# Editing a nanobody against a Cognatishimia globin

The surface covered by this binder spanned two helical stretches of a globin domain-containing protein from Cognatishimia, together with the adjoining loops. It mixed aromatic and aliphatic side chains with acidic and basic ones. The binder was a nanobody, with three variable loops (CDR1, CDR2 and CDR3) on a framework.

Target sequence: MADLTKDEVKLIQDSYRGIKLQQGYLAEAFYRILFRNTPAARDLFPEEMSGQLEKFSDMLEFIVNNLSTPWLFTGKIKRLGRRHVNYNAEAEHYDLVGEALIQAVEDMAPRTLTDAEIAAWEKAYRGIASMMKDAAYTDAA

Starting nanobody: EVQLVESGGGLVQAGESLRLSCAASGSTFDIIFMGWYRQPPGKQREGVAAINGDGIATYAESVKGRFAISKANAKNTVYLQMNSLRPEDTAVYYCKVVNSDGAYWGQGTQVTVSS

Here is the predicted structure of the unmutated complex.
């Protein structure tokens, strides 16, 4: 996991708490942004999205609540990375997912997030994405 | 582009009620949700209530049971009925709409609850 400081964890968890009122809408915003920005990604997901929205929401909440104890989700994240190795889940897709996630977080926040809050979210995502990519493509640590 | 017009704020006594309204116009196709937020004096803006296209409402714990959000689907208008108002409900109340292009905010309307 990225080496998040206690302050960075608090920034993420506090801003997420402000979003949590609309948690189901965060998942919907994320996928709408992702598919708008990357139409080819739509083919990787089922026509009916309700199950996918629920899985996204559950995983995000689990990760955010456990940022101080990353060993609780590390195994899940590495298995997720290994399962997403295919022709359409290339390493470059993680950047596009990250951009969509950060934009959705900003759109759903109850106020303008500070630069520090945005940087904390980006740092957390990069750590998770690196973990997934390492499990999927090269596991040489 | 979404334009938001808010109304209904004012000064009231504790225990009284107010009803806020927010009408959305412009590119109102593809609205994900509409909601109300507030910024108490000297504090950060916080969520109060939201409603999605299916009419499903969510509330902050501090207002549950006292406030009710509703919408008029044909008018893209959301209402916030605020009952049993308390001095701590004093804030600027903002309407928000989110669609696939981004988040849009109203200008805010002042609600002041005196004891």
């Amino acid at each position: 996991m990225a080496d998040l400081t206690k302050d960075e964890v608090k920034l993420i968890q506090d801003s997420y708490r402000g979003i949590k009122l609309q948690q189901g809408y965060l998942a919907e915003a994320f996928y709408r942004i992702l598919f708008r920005n990357t139409p080819a990604a739509r083919d990787l997901f089922p026509e009916e999205m309700s199950g996918q929205l629920e899985k996204f929401s559950d995983m995000l909440e689990f990760i955010v609540n456990n940022l101080s104890t990353p060993w609780l989700f590390t195994g899940k994240i590495k298995r997720l990375g290994r399962r997403h190795v295919n022709y359409n889940a290339e390493a470059e897709h993680y950047d596009l997912v990250g951009e969509a996630l950060i934009q959705a977080v900003e759109d759903m926040a109850p106020r303008t997030l500070t630069d520090a809050e945005i940087a904390a979210w980006e740092k957390a995502y990069r750590g998770i994405a690196s973990m997934m990519k390492d499990a999927a493509y090269t596991d040489a640590a | 582009e979404v334009q938001l017009v808010e109304s209904g704020g004012g000064l009231v006594q504790a225990g009284e009620s107010l009803r806020l309204s927010c009408a959305a116009s412009g590119s109102t196709f593809d609205i994900i949700f509409m909601g109300w937020y507030r910024q108490p004096p000297g504090k950060q803006r916080e969520g109060v209530a939201a409603i999605n296209g299916d009419g499903i409402a969510t509330y902050a714990e501090s207002v549950k049971g006292r406030f009710a959000i509703s919408k008029a689907n044909a008018k893209n208008t959301v209402y916030l009925q605020m009952n049993s108002l308390r001095p701590e409900d004093t804030a600027v109340y903002y309407c928000k709409v989110v669609n696939s292009d981004g988040a849009y905010w109203g200008q805010g309307t002042q609600v002041t609850v005196s004891s």

All structures and outcomes here were computed, and none was checked by experiment. Residues are numbered sequentially along each chain, without an antibody numbering scheme. Each variant was made from the running best and compared with it, beginning with the starting nanobody.

## CDR2 and neighbouring CDR1

The first edit was Ala50→Phe in the binder's CDR2. The starting design could not be placed reliably on the target, so Ala50 had no assignable contacts. Predicted binding was stronger, and the variant became the running best. Phe50 lay against the target's Leu21, Gln22 and Tyr25, where its broad ring probably covered surface that a methyl group could not reach.

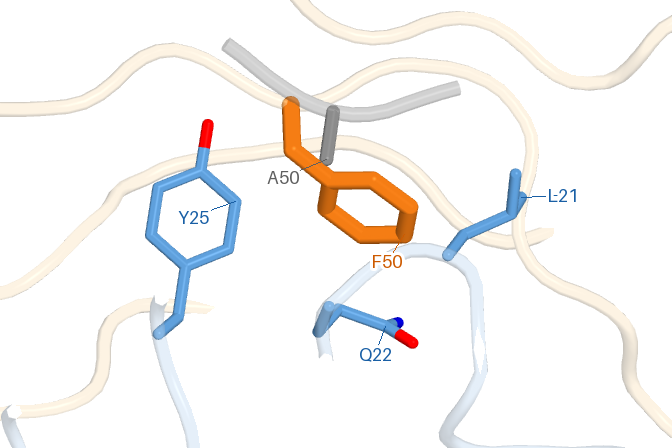
Binder edit Ala50→Phe beside the target's Leu21, Gln22 and Tyr25, with the old side chain gray, the new one orange and target residues blue. Here and below, any dashes link polar atoms that lie close in one sampled model; the description keeps to bonds found in a majority of the models.

Asn52→Val replaced a CDR2 residue that rested on the target's Tyr25. Predicted binding became much weaker, and Asn52 stayed. The variant had no dependable placement, suggesting that a branched, nonpolar side chain was a poor substitute for the small amide.

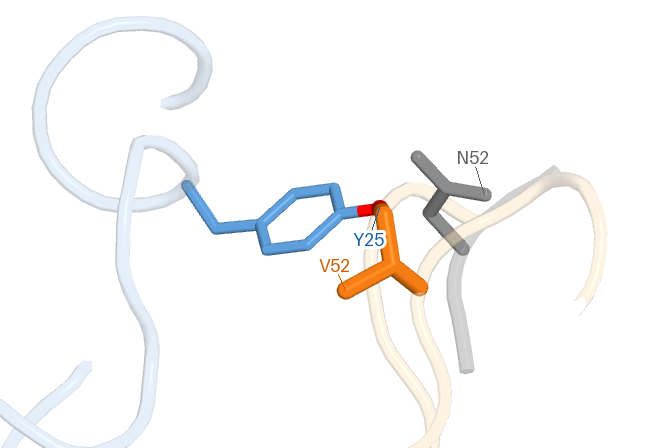
Binder edit Asn52→Val with the target's Tyr25.

In CDR1, Phe33→Leu altered a side chain that touched the target's Tyr25 and Met108. The predicted strength of binding hardly moved, and Phe33 was retained. Leucine reached both partners, so hydrophobic bulk without a ring appeared sufficient.

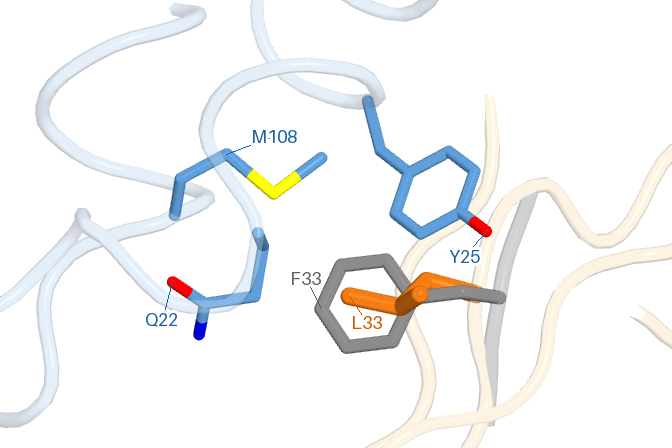
Binder edit Phe33→Leu with the target's Gln22, Tyr25 and Met108.

Ile56→Leu changed a CDR2 residue that made a backbone hydrogen bond to the target's Tyr25. Predicted binding was about the same, leaving Ile56 in place. Leu56 preserved the bond, which presumably depended little on side-chain branching.

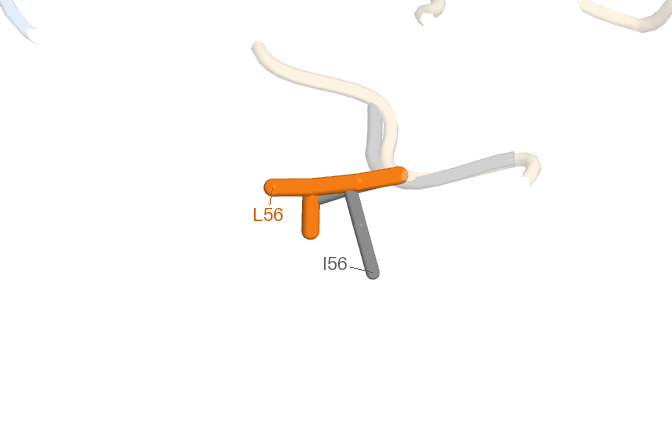
Binder edit Ile56→Leu, with no target residue near enough to draw.

## CDR3 and the combined interface

One variant paired Phe50→Ala with Ser100→Gly. The binder's Phe50 had covered the target's Leu21, Gln22 and Tyr25, while Ser100 in CDR3 touched the target's Arg32 and made a backbone hydrogen bond to Arg36. The pair gave weaker predicted binding and was dropped. The position of the binder became uncertain. Losing the ring may have been enough, since this nearly restored the starting sequence, but glycine's share was not isolated.

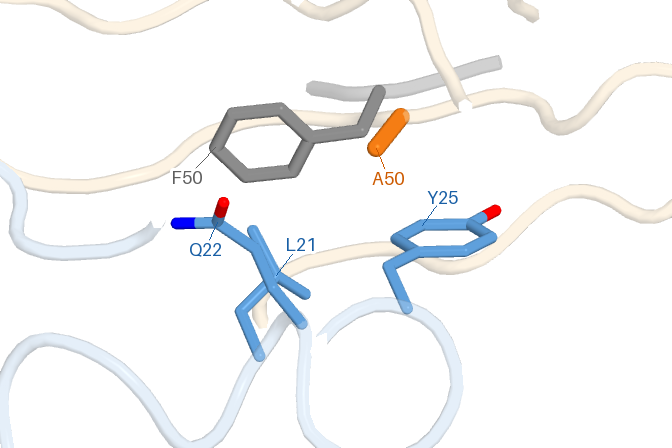
The Phe50→Ala edit of this pair, with the target's Leu21, Gln22 and Tyr25.

The binder's Ala103, in CDR3, sat against the target's Asp107 before the edit Ala103→Arg. Predicted binding was essentially unchanged, so alanine remained. Arginine formed a salt bridge with Asp107, touched it and the target's Glu106, and hydrogen-bonded to the Glu106 backbone. The cost of ordering and desolvating a long charged side chain may have offset these additions.

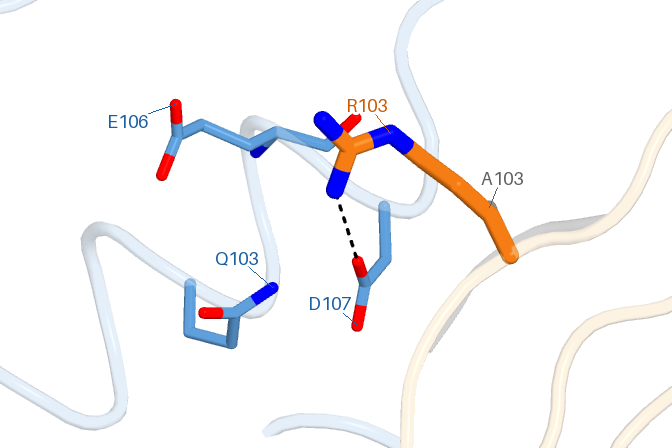
Binder edit Ala103→Arg with the target's Gln103, Glu106 and Asp107.

Ala103→Ser put a hydroxyl on the same small binder residue beside the target's Asp107. This variant was predicted to bind more weakly and was set aside. No reliable arrangement emerged. Since both alanine and arginine were accommodated, neither size nor polarity alone explained the result.

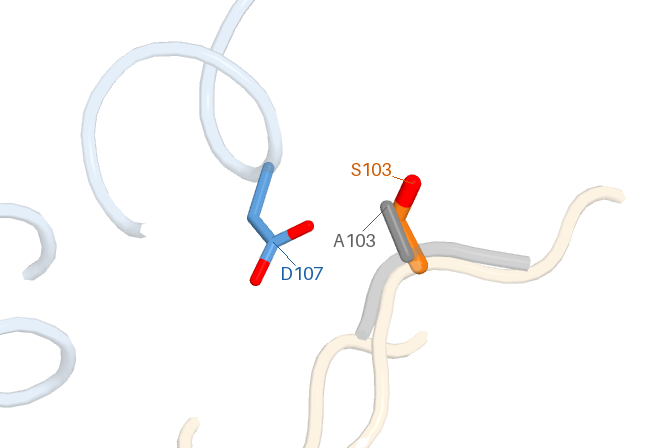
Binder edit Ala103→Ser with the target's Asp107.

Lys96→Val removed a CDR3 side chain that hydrogen-bonded to the backbone of the target's Asp107, Met108 and Ala109. Much weaker predicted binding followed, and Lys96 was kept. The model could no longer settle the binder on the target. Lysine's ammonium group suits the carbonyl oxygens exposed at the end of a helix, and valine probably lacked both the reach and the donor needed there.

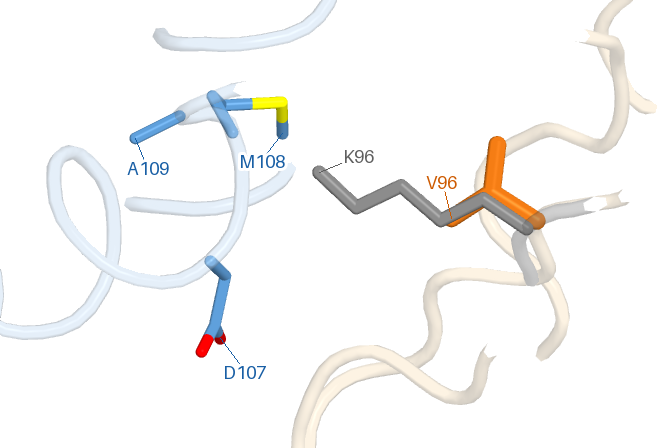
Binder edit Lys96→Val with the target's Asp107, Met108 and Ala109.

Ser100→Phe enlarged the CDR3 residue that met the target's Arg32 and bonded through its backbone to Arg36. Binding was predicted to be far weaker, and the edit was discarded. With no trustworthy structure to inspect, one possible reason was that a rigid ring fitted poorly beside the two arginines.

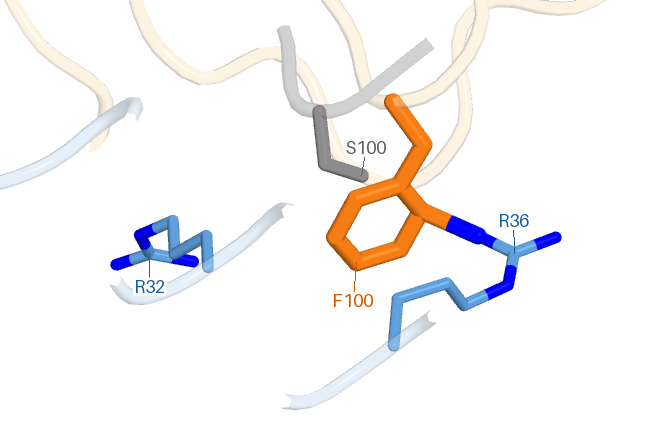
Binder edit Ser100→Phe with the target's Arg32 and Arg36.

Two CDR3 edits came together in Ser100→Leu and Gly102→Arg. Ser100 had its contacts with the target's Arg32 and Arg36, while Gly102 only grazed the target's Asp107. Predicted binding was far stronger, and both edits entered the running best.

Leu100 nestled against the target's Arg32, Ile33 and Arg36, with backbone hydrogen bonds to Arg36 and Gln103. Arg102 merely brushed the target's Gln103 and Asp107. Elsewhere, the binder's Asn52 gained a hydrogen bond to the target's Glu28, and backbone hydrogen bonds appeared from binder Thr58 to target Tyr25 and from binder Asp101 to target Gln103. Leucine plausibly suited the nonpolar patch formed by the isoleucine and the arginine stems, although neither edit was tested alone.

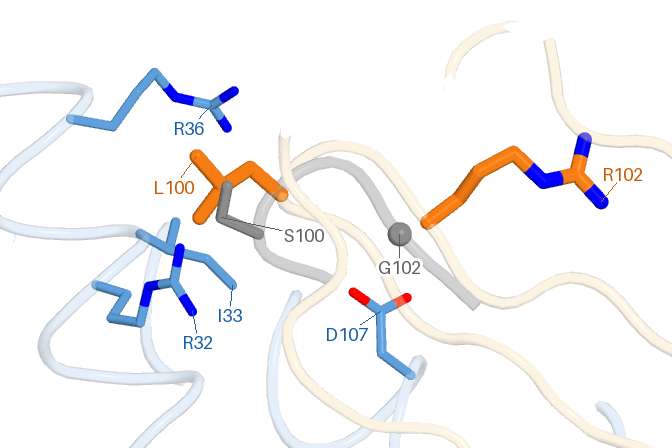
Binder edits Ser100→Leu and Gly102→Arg with the target's Arg32, Ile33, Arg36 and Asp107.

## Around the target's Leu21 and Tyr25

Tyr59→Val shortened a CDR2 residue that had only a marginal contact with the target's Leu21. The edit brought stronger predicted binding and was carried forward. Val59 had no persistent partner on the target. The binder's Ile32 and Val98 lost contact with the target's Glu28 and Met108, respectively, and the binder's Asp54 came near the like-charged Glu28. These contacts did not explain the gain.

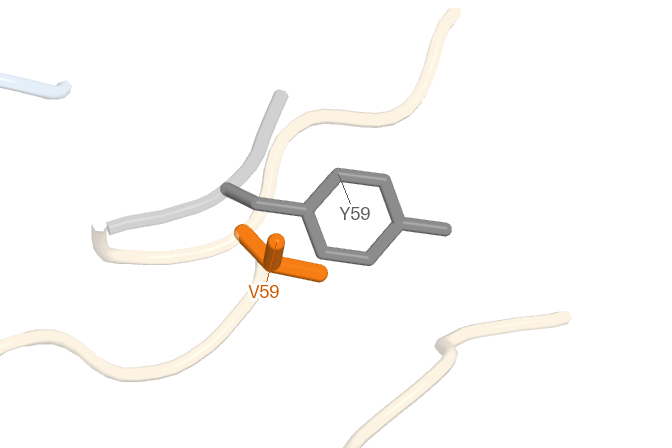
Binder edit Tyr59→Val, with no target residue within drawing range.

Phe50→Ala was then made alone. In the running best, the binder's Phe50 covered the target's Leu21, Gln22 and Tyr25 and made a backbone hydrogen bond to Tyr25. Predicted binding weakened, so phenylalanine stayed. Ala50 retained both interactions with Tyr25 but missed Leu21 and Gln22, suggesting that the ring's value lay in its reach across all three residues.

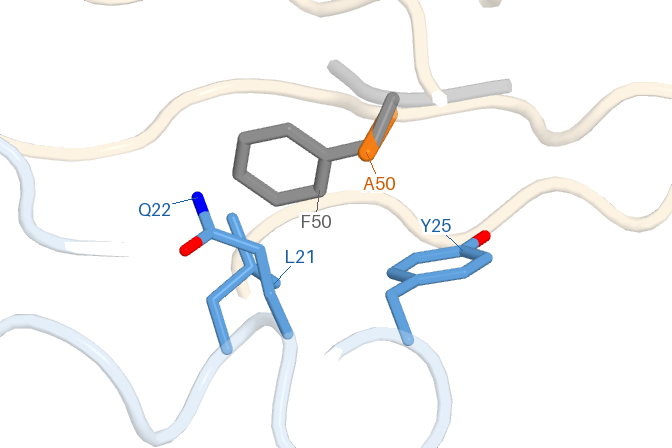
Binder edit Phe50→Ala with the target's Leu21, Gln22 and Tyr25.

Phe33→Tyr and Phe50→Leu changed two binder rings at once. Phe33 had touched the target's Tyr25 and Met108, and Phe50 its Leu21, Gln22 and Tyr25. The variant was much weaker in predicted binding, and neither edit was adopted. Tyr33 kept only Met108, while Leu50 lost Leu21 and the backbone bond to Tyr25. The binder's framework Tyr37 also stopped resting on the target's Gln22, though binder Asp54 moved away from target Glu28. Poorer coverage around Tyr25 was a likely cause, but the loss could not be assigned to either edit.

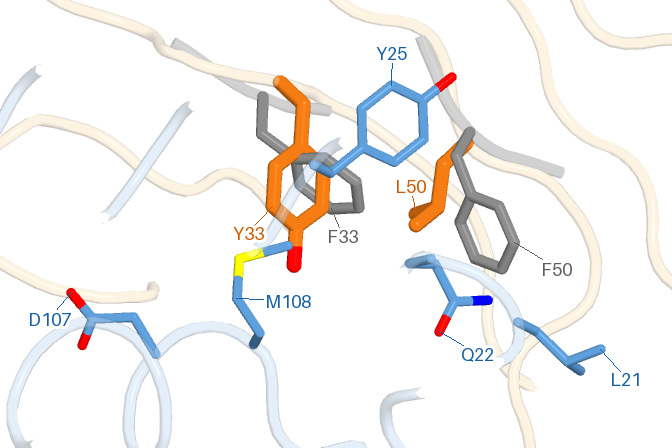
Binder edits Phe33→Tyr and Phe50→Leu with the target's Leu21, Gln22, Tyr25, Asp107 and Met108.

## Along the target's helix from Tyr25 to Arg36

Asp101→Glu lengthened a CDR3 residue that formed a salt bridge with the target's Arg36 and a backbone hydrogen bond to its Gln103. Predicted binding held level, and Asp101 was retained. Glutamate made both interactions, perhaps because the flexible arginine could accommodate either length of acid.

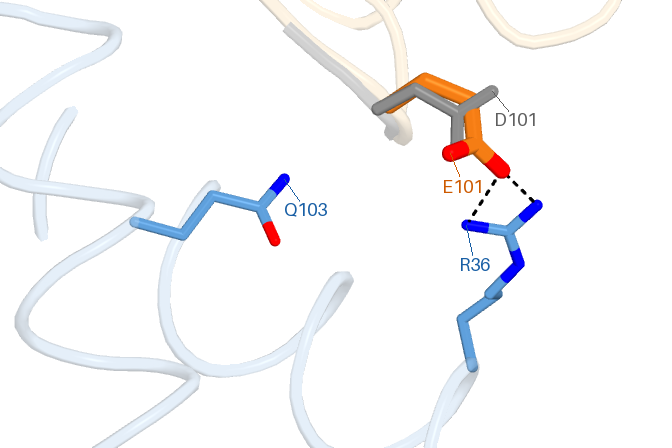
Binder edit Asp101→Glu with the target's Arg36 and Gln103.

The edit Ile32→Asp fell on a CDR1 side chain lying against the target's Ala29 and Arg32. It left predicted binding far weaker and was rejected. The binder's placement became unreliable. Despite the nearby arginine, a short acid probably suited this nonpolar contact poorly, and the target's Glu28 may have repelled it.

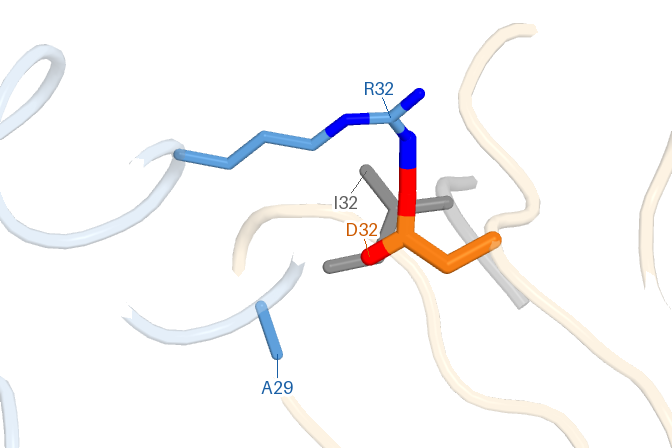
Binder edit Ile32→Asp with the target's Ala29 and Arg32.

Asn52→Lys revisited the CDR2 amide, which by then both touched the target's Tyr25 and hydrogen-bonded to Glu28. Predicted binding was much weaker, so asparagine remained. Lys52 kept the Tyr25 contact and formed a salt bridge with Glu28, from which the binder's Asp54 withdrew. The binder's Thr58 traded its backbone bond to target Tyr25 for contact with Leu21. Binder Tyr37 exchanged its close contact with target Gln22 for a hydrogen bond to the Met108 backbone, and binder Val98 regained Met108. The longer side chain may have shifted the binder. Together with the valine result, this suggested a preference for a compact polar residue.

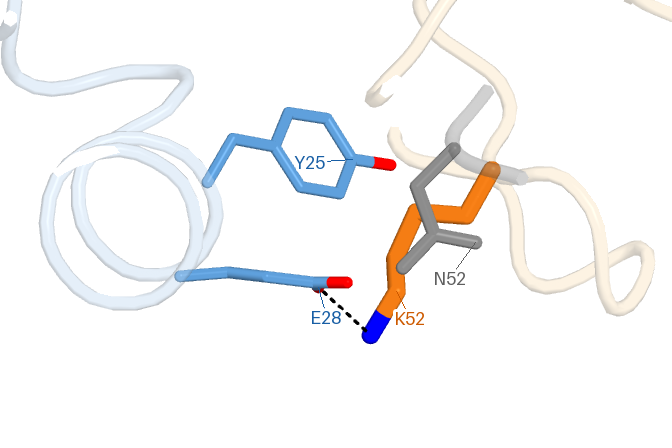
Binder edit Asn52→Lys with the target's Tyr25 and Glu28.

Ile51→Pro altered a CDR2 residue that scarcely reached the target's Tyr25. The prediction was for far weaker binding, and Ile51 stayed. Pro51 made a backbone hydrogen bond to Tyr25, but the binder's Phe50 lost both its bond and its close contact with that tyrosine, and binder Tyr37 no longer rested on target Gln22. New contacts joined the binder's Ile32, Arg45 and Thr58 to the target's Glu28, Pro110 backbone and Leu21, respectively. Proline's constrained backbone probably distorted the strand that positioned Phe50.

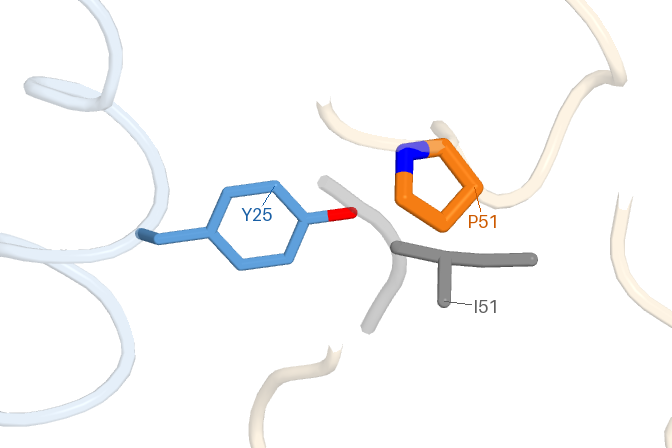
Binder edit Ile51→Pro with the target's Tyr25.

Ile32→Tyr placed a ring where the binder's isoleucine met the target's Ala29 and Arg32. Predicted binding was neither clearly stronger nor weaker, and Ile32 was kept. Tyrosine held both contacts, while binder Val98 regained target Met108 and binder Asp54 moved away from target Glu28. Unlike aspartate, it apparently supplied enough nonpolar surface.

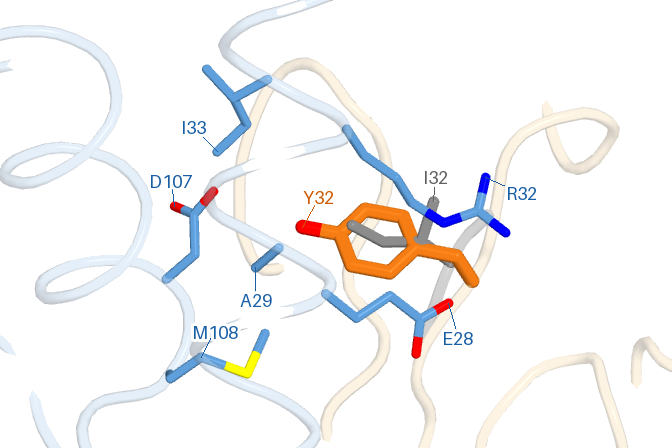
Binder edit Ile32→Tyr with the target's Glu28, Ala29, Arg32, Ile33, Asp107 and Met108.

## What the predictions favor on this surface

The overall best design carried Ala50→Phe, Tyr59→Val, Ser100→Leu and Gly102→Arg. Its predicted binding was far stronger than that of the start, and its interface was modelled with confidence.

Final nanobody: EVQLVESGGGLVQAGESLRLSCAASGSTFDIIFMGWYRQPPGKQREGVAFINGDGIATVAESVKGRFAISKANAKNTVYLQMNSLRPEDTAVYYCKVVNLDRAYWGQGTQVTVSS

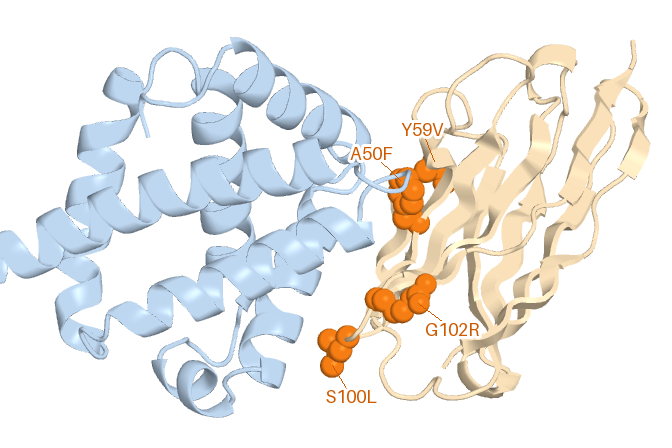
The whole final complex, with the target pale blue, the binder pale orange and side chains that differ from the start as orange spheres.

The predictions favored close coverage of the target's Tyr25. On the binder, this meant phenylalanine at 50 reaching across to the target's Leu21 and Gln22, phenylalanine or leucine at 33, and hydrogen bonds from CDR2, including one from the compact Asn52 to the target's Glu28. Binder position 32 accepted isoleucine or tyrosine, and valine was preferred to tyrosine at 59 for reasons that remained unclear.

In CDR3, they favored Lys96 against the backbone of target residues 107 to 109, and Leu100, tested only alongside Arg102, against the target's Arg32, Ile33 and Arg36. Either acid at binder position 101 paired with Arg36. Framework residues Tyr37 and Trp105 completed the interface at the target's Pro110.

The binder substitutions to avoid were aspartate at 32, alanine at 50, proline at 51, valine or lysine at 52, valine at 96, phenylalanine at 100 and serine at 103, as well as Tyr33 combined with Leu50. Added salt bridges at 52 and 103 brought no predicted gain, so the models favored side chains that fitted the surface and preserved its hydrogen bonds over additional charge pairs.